# Designing a nanobody against a DsrE family protein

The target is a DsrE family protein from the Terrabacteria group.

Target sequence: MNKNELNVLWTNGDPITSEHFLLLYTINAQKRGWFDQVNIIVWGSPAKLIIENKRIQELVKEAMAIGVNVSGCLHCAQELGVDKELEAMGIKLEYKGIPLTELIKGDHKLITI

Starting nanobody, numbered sequentially along the chain: QVQLVESGGSLVQPGGSLRLSCAASGRRVSRLTIGWFRQAPGKEREFVAAILWRDGSTNYADSAKGRFTLSRDNTKNTVYLQMNSLKPDDTAVYYCAAVHAKVLVTTEEYFYYWGQGTQVTVSS

Backbone model:
């Protein structure tokens, strides 16, 4: 049986949806033990949202502090000019095409928000 | 999902010792960070000590270092706070708290589950 992990592809840059759905759910899912591991993959405009919005940034730090794995697309972060800032927060940036494809093809729990 | 039951609070004289217990039950209790917080009358609740169940790592507030010791009993899913050299300033309601976290956290806002508290009174 596979690990009880949740993978969330974060592509929605709207701060309301990001705070009140994505971050609320992932933080609670980790805190309440609904999954053994919650992983967030930052891809697209949310990379900039994390750097520009103080409230979103604080919630991402809270998620990471309790053990949510937060990573991002290196190419997207470089194109948006926020790669250094995200790395300074401890967010690992990688090329994500192959890893995402493996999540989609494999027996993994993946949602997109 | 997780229930926490504290016990062991009582009245003790200055210089005395007391052991508090926090029994955890419910889902995935072996994946918890368990912390002790305390609140004296008229003061903010403050961090005392925390233990990450997975590897036994601990963190202590400065006021607890050298006097208080955390330990765990994996067979009873219980965390103990041994408090030595107690002072009147240690008088407070002591709360056990927990969260499913893979790292040792000490910040109150990160804790989701809370016990009802146990009173510790240090006076002559």
């Amino acid at each position: 049986m596979n690990k009880n992990e949740l993978n969330v592809l974060w592509t929605n840059g709207d701060p309301i949806t990001s705070e009140h759905f994505l971050l609320l759910y992932t933080i609670n899912a980790q805190k309440r033990g609904w999954f053994d591991q919650v992983n967030i993959i930052v891809w697209g405009s949310p990379a900039k949202l994390i750097i520009e919005n103080k409230r979103i940034q604080e919630l991402v730090k809270e998620a990471m502090a309790i053990g949510v794995n937060v990573s991002g697309c290196l190419h997207c972060a470089q194109e948006l000019g926020v790669d250094k800032e995200l790395e300074a927060m401890g967010i690992k940036l990688e090329y994500k095409g192959i890893p995402l494809t493996e999540l989609i093809k494999g027996d993994h729990k993946l949602i997109t928000i | 999902q997780v229930q926490l039951v504290e016990s062991g609070g009582s009245l003790v004289q200055p210089g005395g010792s007391l052991r508090l217990s926090c029994a955890a039950s419910g889902r995935r209790v072996s994946r918890l960070t368990i912390g002790w917080f305390r609140q004296a009358p008229g003061k903010e609740r403050e961090f005392v000590a925390a233990i990450l169940w997975r590897d036994g790592s601990t963190n202590y507030a400065d006021s607890a270092k050298g006097r208080f010791t955390l330990s765990r009993d994996n067979t009873k899913n219980t965390v103990y706070l041994q408090m030595n050299s107690l002072k009147p300033d240690d008088t407070a309601v002591y709360y056990c708290a927990a969260v499913h976290a893979k790292v040792l956290v000490t910040t109150e806002e990160y804790f989701y589950y809370w016990g009802q508290g146990t009173q510790v009174t240090v006076s002559s």

All structures and binding changes described here are computer predictions, and none was measured in the lab.

1. Y112R is expected to weaken binding. In the starting design, the binder's Y112 sits in CDR3, where it lies against the target's R32 and hydrogen bonds to it. With arginine there, the model finds no reliable binding pose. A tyrosine ring makes a good partner for an arginine, so trading it for another positive charge probably turns a favorable contact into a repulsive one. The starting design remains the running best.

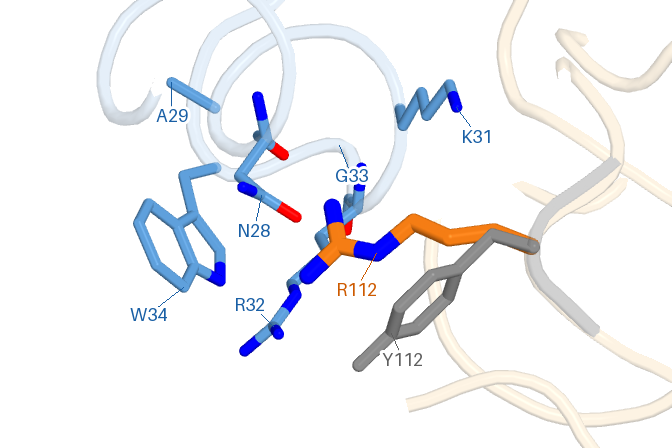
Y112R is laid onto the starting pose near the target's K31, R32 and G33, with the old side chain in gray, the new one in orange and the target's residues in blue. Here and below, any dashes link polar atoms that lie close in one sampled model; only those that persist from model to model count as bonds in the text.

2. V99L/H100F/K102R makes the binder stickier toward the target in the prediction. All three replacements are in CDR3. At binder position 99, valine rested on the target's K31, while the longer leucine reaches the target's I66, a natural hydrophobic partner. F100 gives up the histidine's hydrogen bonds to the target's Q30 and G33, but keeps the backbone pairing with K31 and still covers K31, R32 and G33. R102 trades the lysine's contacts with the target's Q37 and I66 for a hydrogen bond to the backbone of D36. Nearby, the binder's Y110 takes over from E109 in bonding to K31. Better nonpolar packing may explain the gain, though no single replacement can be credited. This variant becomes the running best.

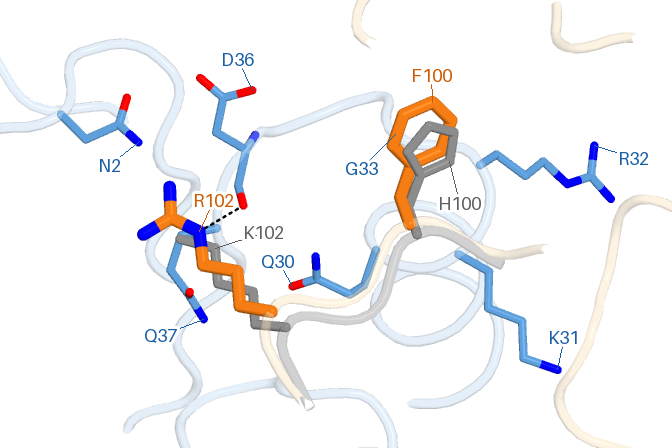
H100F and K102R are shown with the target's Q30, K31, R32, G33, D36 and Q37.

3. In this model, F100V/L104A/E109Q appears to leave the binder much worse at binding the target. No dependable pose emerges. The binder's L104 and E109 only grazed the target, at A65 and K31 respectively, whereas F100 spread across K31, R32 and G33. A short, branched valine cannot cover that surface, which makes it the likeliest cause among these CDR3 changes. The variant is dropped.

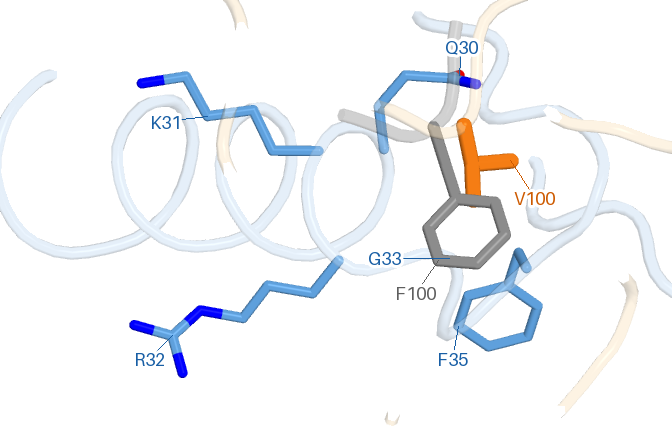
F100V is shown beside the target's Q30, K31, R32 and G33.

4. T33D/I34M/R102K is expected to weaken binding sharply. The model can no longer place the binder with confidence. The binder's R102 was hydrogen bonded to the backbone of the target's D36, while T33 and I34, in CDR1, had no lasting contact with the target. Lysine keeps the charge and occupied position 102 in the starting design, so the CDR1 replacements may be disturbing the nanobody itself. The contacts do not settle it, and the running best stands.

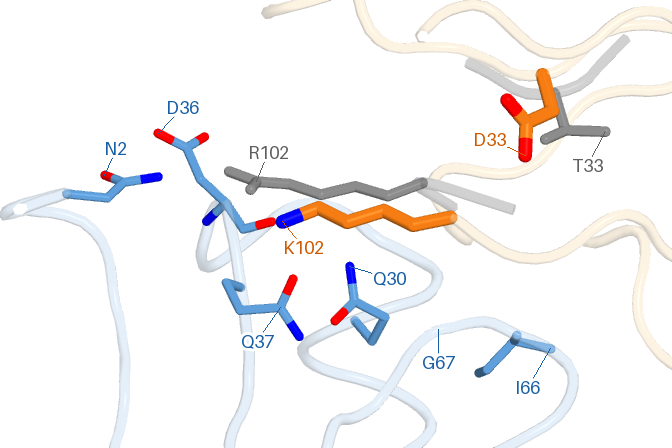
R102K and T33D are laid onto the earlier pose, with the target's Q30, D36, Q37 and I66 drawn.

5. F100H/A101S/Y112E renders the binder far less sticky in the prediction. The binder's F100 covered the target's K31 to G33, A101 lay against I66, and Y112 held R32, but the variant has no trustworthy pose. Histidine at 100 was compatible with the starting pose, which points suspicion toward Y112E. Glutamate could in principle pair with the target's R32, but it lacks the ring's flat packing surface. None of these replacements is kept.

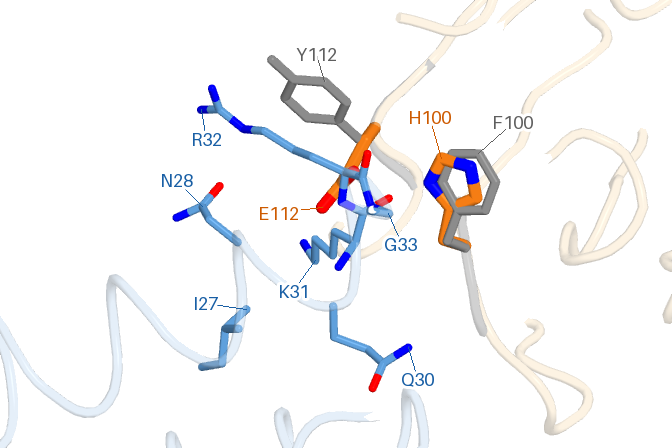
F100H and Y112E are laid onto the earlier pose near the target's Q30, K31, R32 and G33.

6. I34V/E108A appears to leave the binder much better at binding in this model. Neither binder position, 34 in CDR1 or 108 in CDR3, touches the target consistently before or after. Elsewhere, the binder's L99 now also rests on the target's K31, and its R31 loses some packing on D36 while keeping the salt bridge. These small shifts do not explain so large a gain, which may come from how the loops settle. Both replacements join the running best.

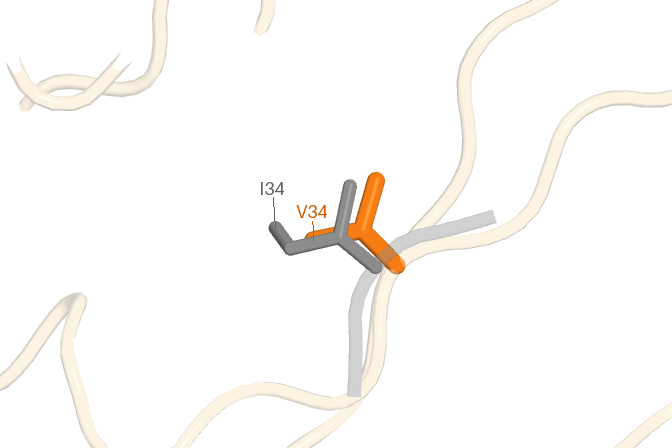
I34V is shown with no target residue close enough to draw.

7. F100E is expected to weaken binding greatly. Phenylalanine lay over the target's K31, R32 and G33, where a helix ends, and with glutamate no convincing pose remains. An acid might look attractive beside lysine and arginine. This single replacement suggests instead that the site needs a ring to cover the backbone and the nonpolar stems of those side chains. The binder keeps F100.

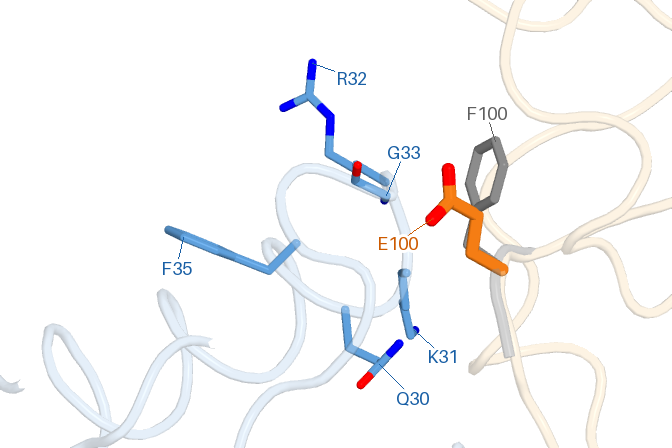
F100E is laid onto the earlier pose beside the target's Q30, K31, R32 and G33.

8. F111R/Y112F is predicted to make the binder far less sticky. The model loses its confidence in the pose. In CDR3, the binder's F111 only brushed the target's K31, while Y112 lay against K31 and R32 and hydrogen bonded to R32. Phenylalanine keeps that ring but removes its hydroxyl, and arginine at 111 brings positive charge toward an already positive patch. Either could be responsible, and both are discarded.

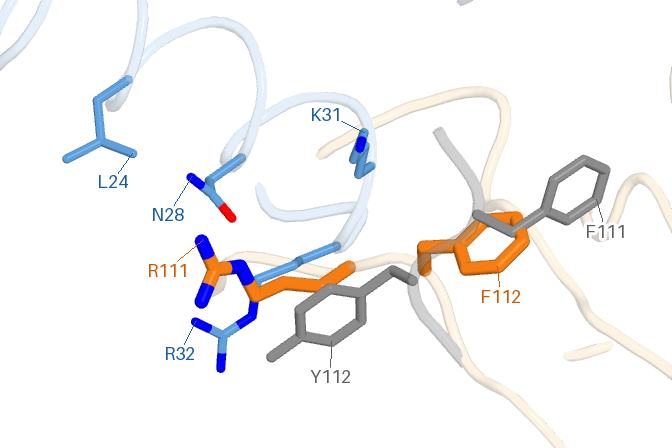
Y112F and F111R are laid onto the earlier pose near the target's N28, K31 and R32.

9. In this model, R31N/V105A/Y112N leaves the binder much worse at binding. No reliable pose is found, and each replacement removes something useful. The binder's R31, in CDR1, formed a salt bridge with the target's D36, which neutral asparagine cannot make. V105 leaned on the target's I66, and Y112 on K31 and R32, and both become smaller. The loss cannot be divided among them, and the running best is unchanged.

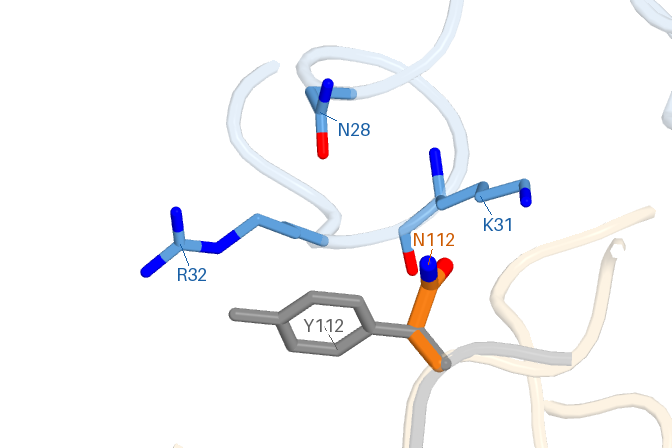
Y112N is laid onto the earlier pose beside the target's N28, K31 and R32.

10. R28G/R102K is expected to leave binding about as it is. In the running best, the binder's R28, in CDR1, only skims the target's N4, G33 and D36, and glycine makes no steady contact. Position 102 lightly touches the target's D36 and Q37 as either arginine or lysine. Both positions therefore look forgiving, which adds to the suspicion that the CDR1 changes caused the loss in variant 4. With no clear gain, both arginines stay.

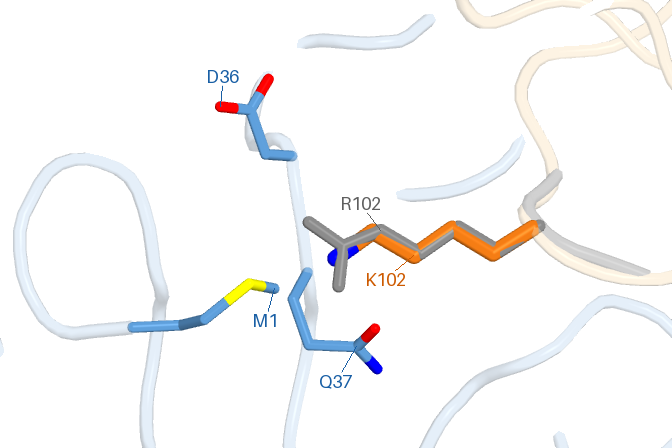
R102K is shown with the target's M1, D36 and Q37.

11. Y110K/Y113E makes the binder much less sticky in the prediction. The variant yields no credible pose. The binder's Y110 linked the target's two helices at this site, lying on E62, A65 and I66 while its backbone bonded to K31. Y113, also in CDR3, was only at the fringe of K31 and R32. Each new charge has an opposite charge nearby, but that seemingly cannot make up for the lost rings, most plausibly that of Y110. Both tyrosines are retained.

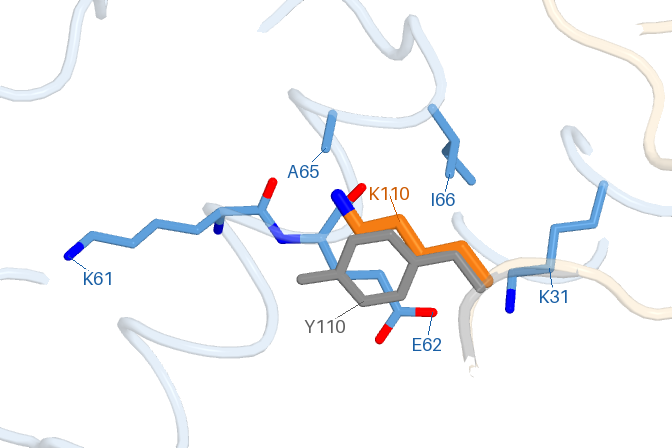
Y110K is laid onto the earlier pose near the target's K31, E62, A65 and I66.

12. Y113R appears to leave the binder far worse at binding in this model. The tyrosine made only slight contact with the target's K31 and R32, but arginine puts a like charge close to R32. The pose shifts, so that the binder's Y112 loses its hydrogen bond to R32 and its V103 lifts off the target's G67. Repulsion at the rim can apparently unsettle contacts well beyond the replaced residue. The variant is set aside.

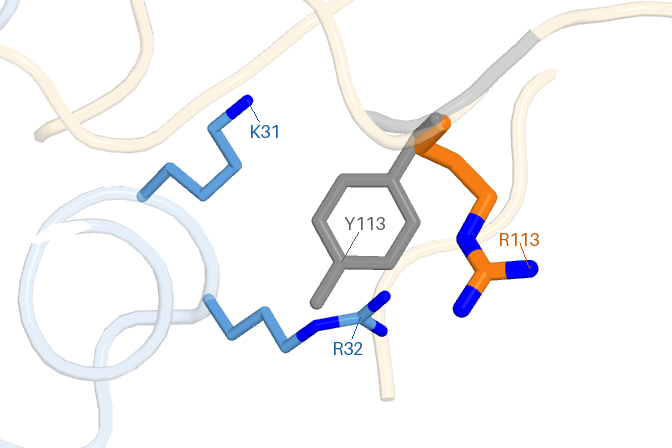
Y113R is shown next to the target's K31 and R32.

13. R31D/L104P is expected to weaken binding severely. The model offers no dependable pose. The binder's R31 paired with the target's D36, and aspartate would turn that attraction into repulsion. L104 hardly touched the target's A65, but proline restricts the backbone and could bend CDR3 out of shape. Both explanations are plausible, and the running best stays.

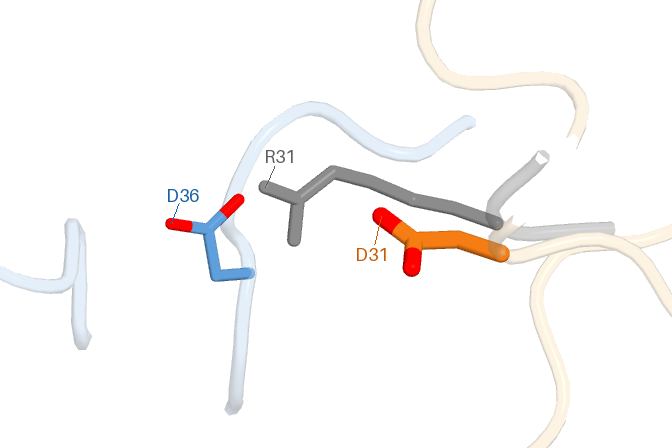
R31D is shown with the target's D36.

14. R31L/L99M/F100V is predicted to render the binder far less sticky. Again the binder cannot be placed reliably. Leucine at 31 cannot form the salt bridge to the target's D36, methionine replaces a leucine that rested on K31 and I66, and valine removes the ring over K31 to G33. F100V also appeared in variant 3, with a similar result, but it is never tested alone. These replacements are not carried forward.

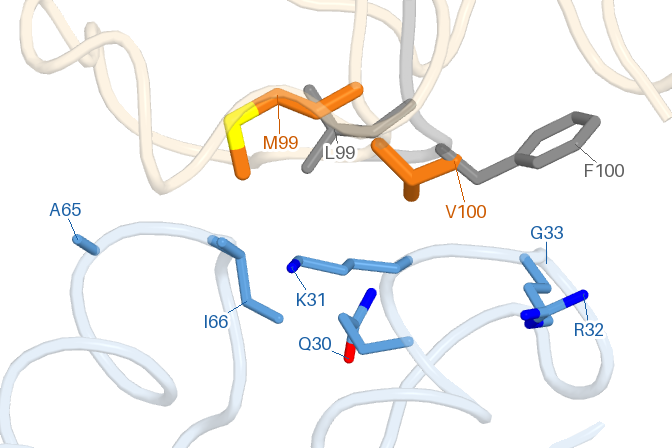
F100V and L99M are shown with the target's K31, R32, G33 and I66.

15. In this model, A101S appears to leave the binder better at binding the target. The CDR3 alanine only just touched the target's I66, whereas serine hydrogen bonds to that residue's backbone. A small hydroxyl seems well suited to the end of a helix, where backbone carbonyls are often free, and the gain comes even though the binder's V105 stops packing on I66. This also suggests that A101S was not the problem in variant 5. It joins the running best.

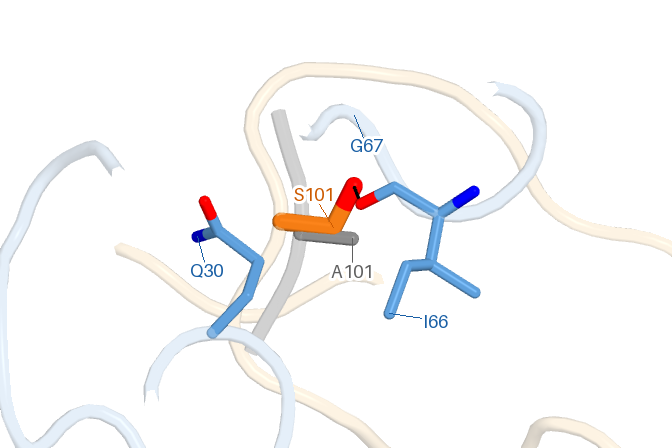
A101S is shown beside the target's Q30, I66 and G67.

16. R31H/S101T/V103H is expected to weaken binding. The binder's H31 loses both the packing and the salt bridge that arginine had with the target's D36. T101 preserves the hydrogen bond to the target's I66. H103 still touches the target's G67 and gains a hydrogen bond to the backbone of A65, but gives up valine's packing on I66. The lost salt bridge and hydrophobic contact probably outweigh the new bond, and the variant is not kept.

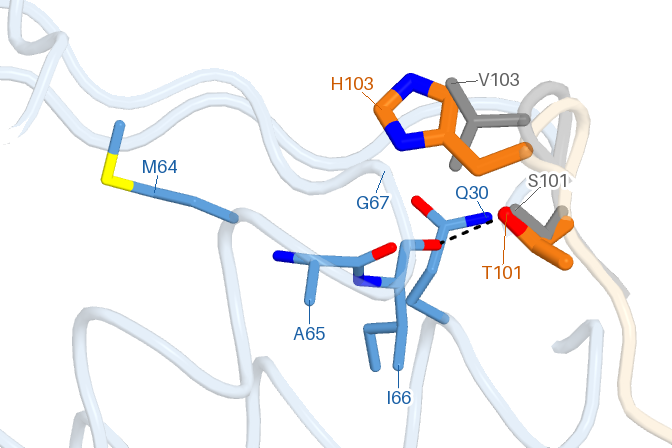
V103H and S101T are shown with the target's A65, I66 and G67.

The best design overall is variant 15, which carries I34V/V99L/H100F/A101S/K102R/E108A. It has a confidently modelled interface and is predicted to bind far better than the starting nanobody.

Final sequence: QVQLVESGGSLVQPGGSLRLSCAASGRRVSRLTVGWFRQAPGKEREFVAAILWRDGSTNYADSAKGRFTLSRDNTKNTVYLQMNSLKPDDTAVYYCAALFSRVLVTTAEYFYYWGQGTQVTVSS

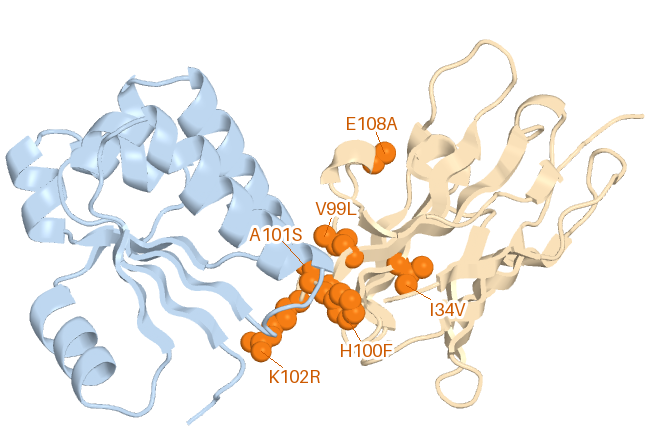
The final complex is shown with the target in pale blue, the binder in pale orange and the side chains that differ from the start as orange spheres.

For this target, the predictions favor a CDR3 that lays rings and nonpolar side chains across two helix ends. The target's K31, R32 and G33 suit an aromatic ring at binder position 100 and a tyrosine at 112. On the other helix, the target's I66 and its neighbors suit the binder's L99, V103 and Y110, with a small hydroxyl at 101 to bond to the backbone.

Positive charge belongs near the target's acidic residues. Every variant that replaces the binder's R31, the partner of D36, fares worse, though always alongside other changes. In the final model, the binder's R28 also pairs with D36 and its R102 with E5, but these two look more dispensable. Away from the interface, the predictions favor V34 and A108 as a pair, for reasons the contacts leave open.

They disfavor arginine at binder positions 112 and 113, close to the target's R32, and they disfavor trading the interface rings for small or charged side chains, even when the new charge looks complementary.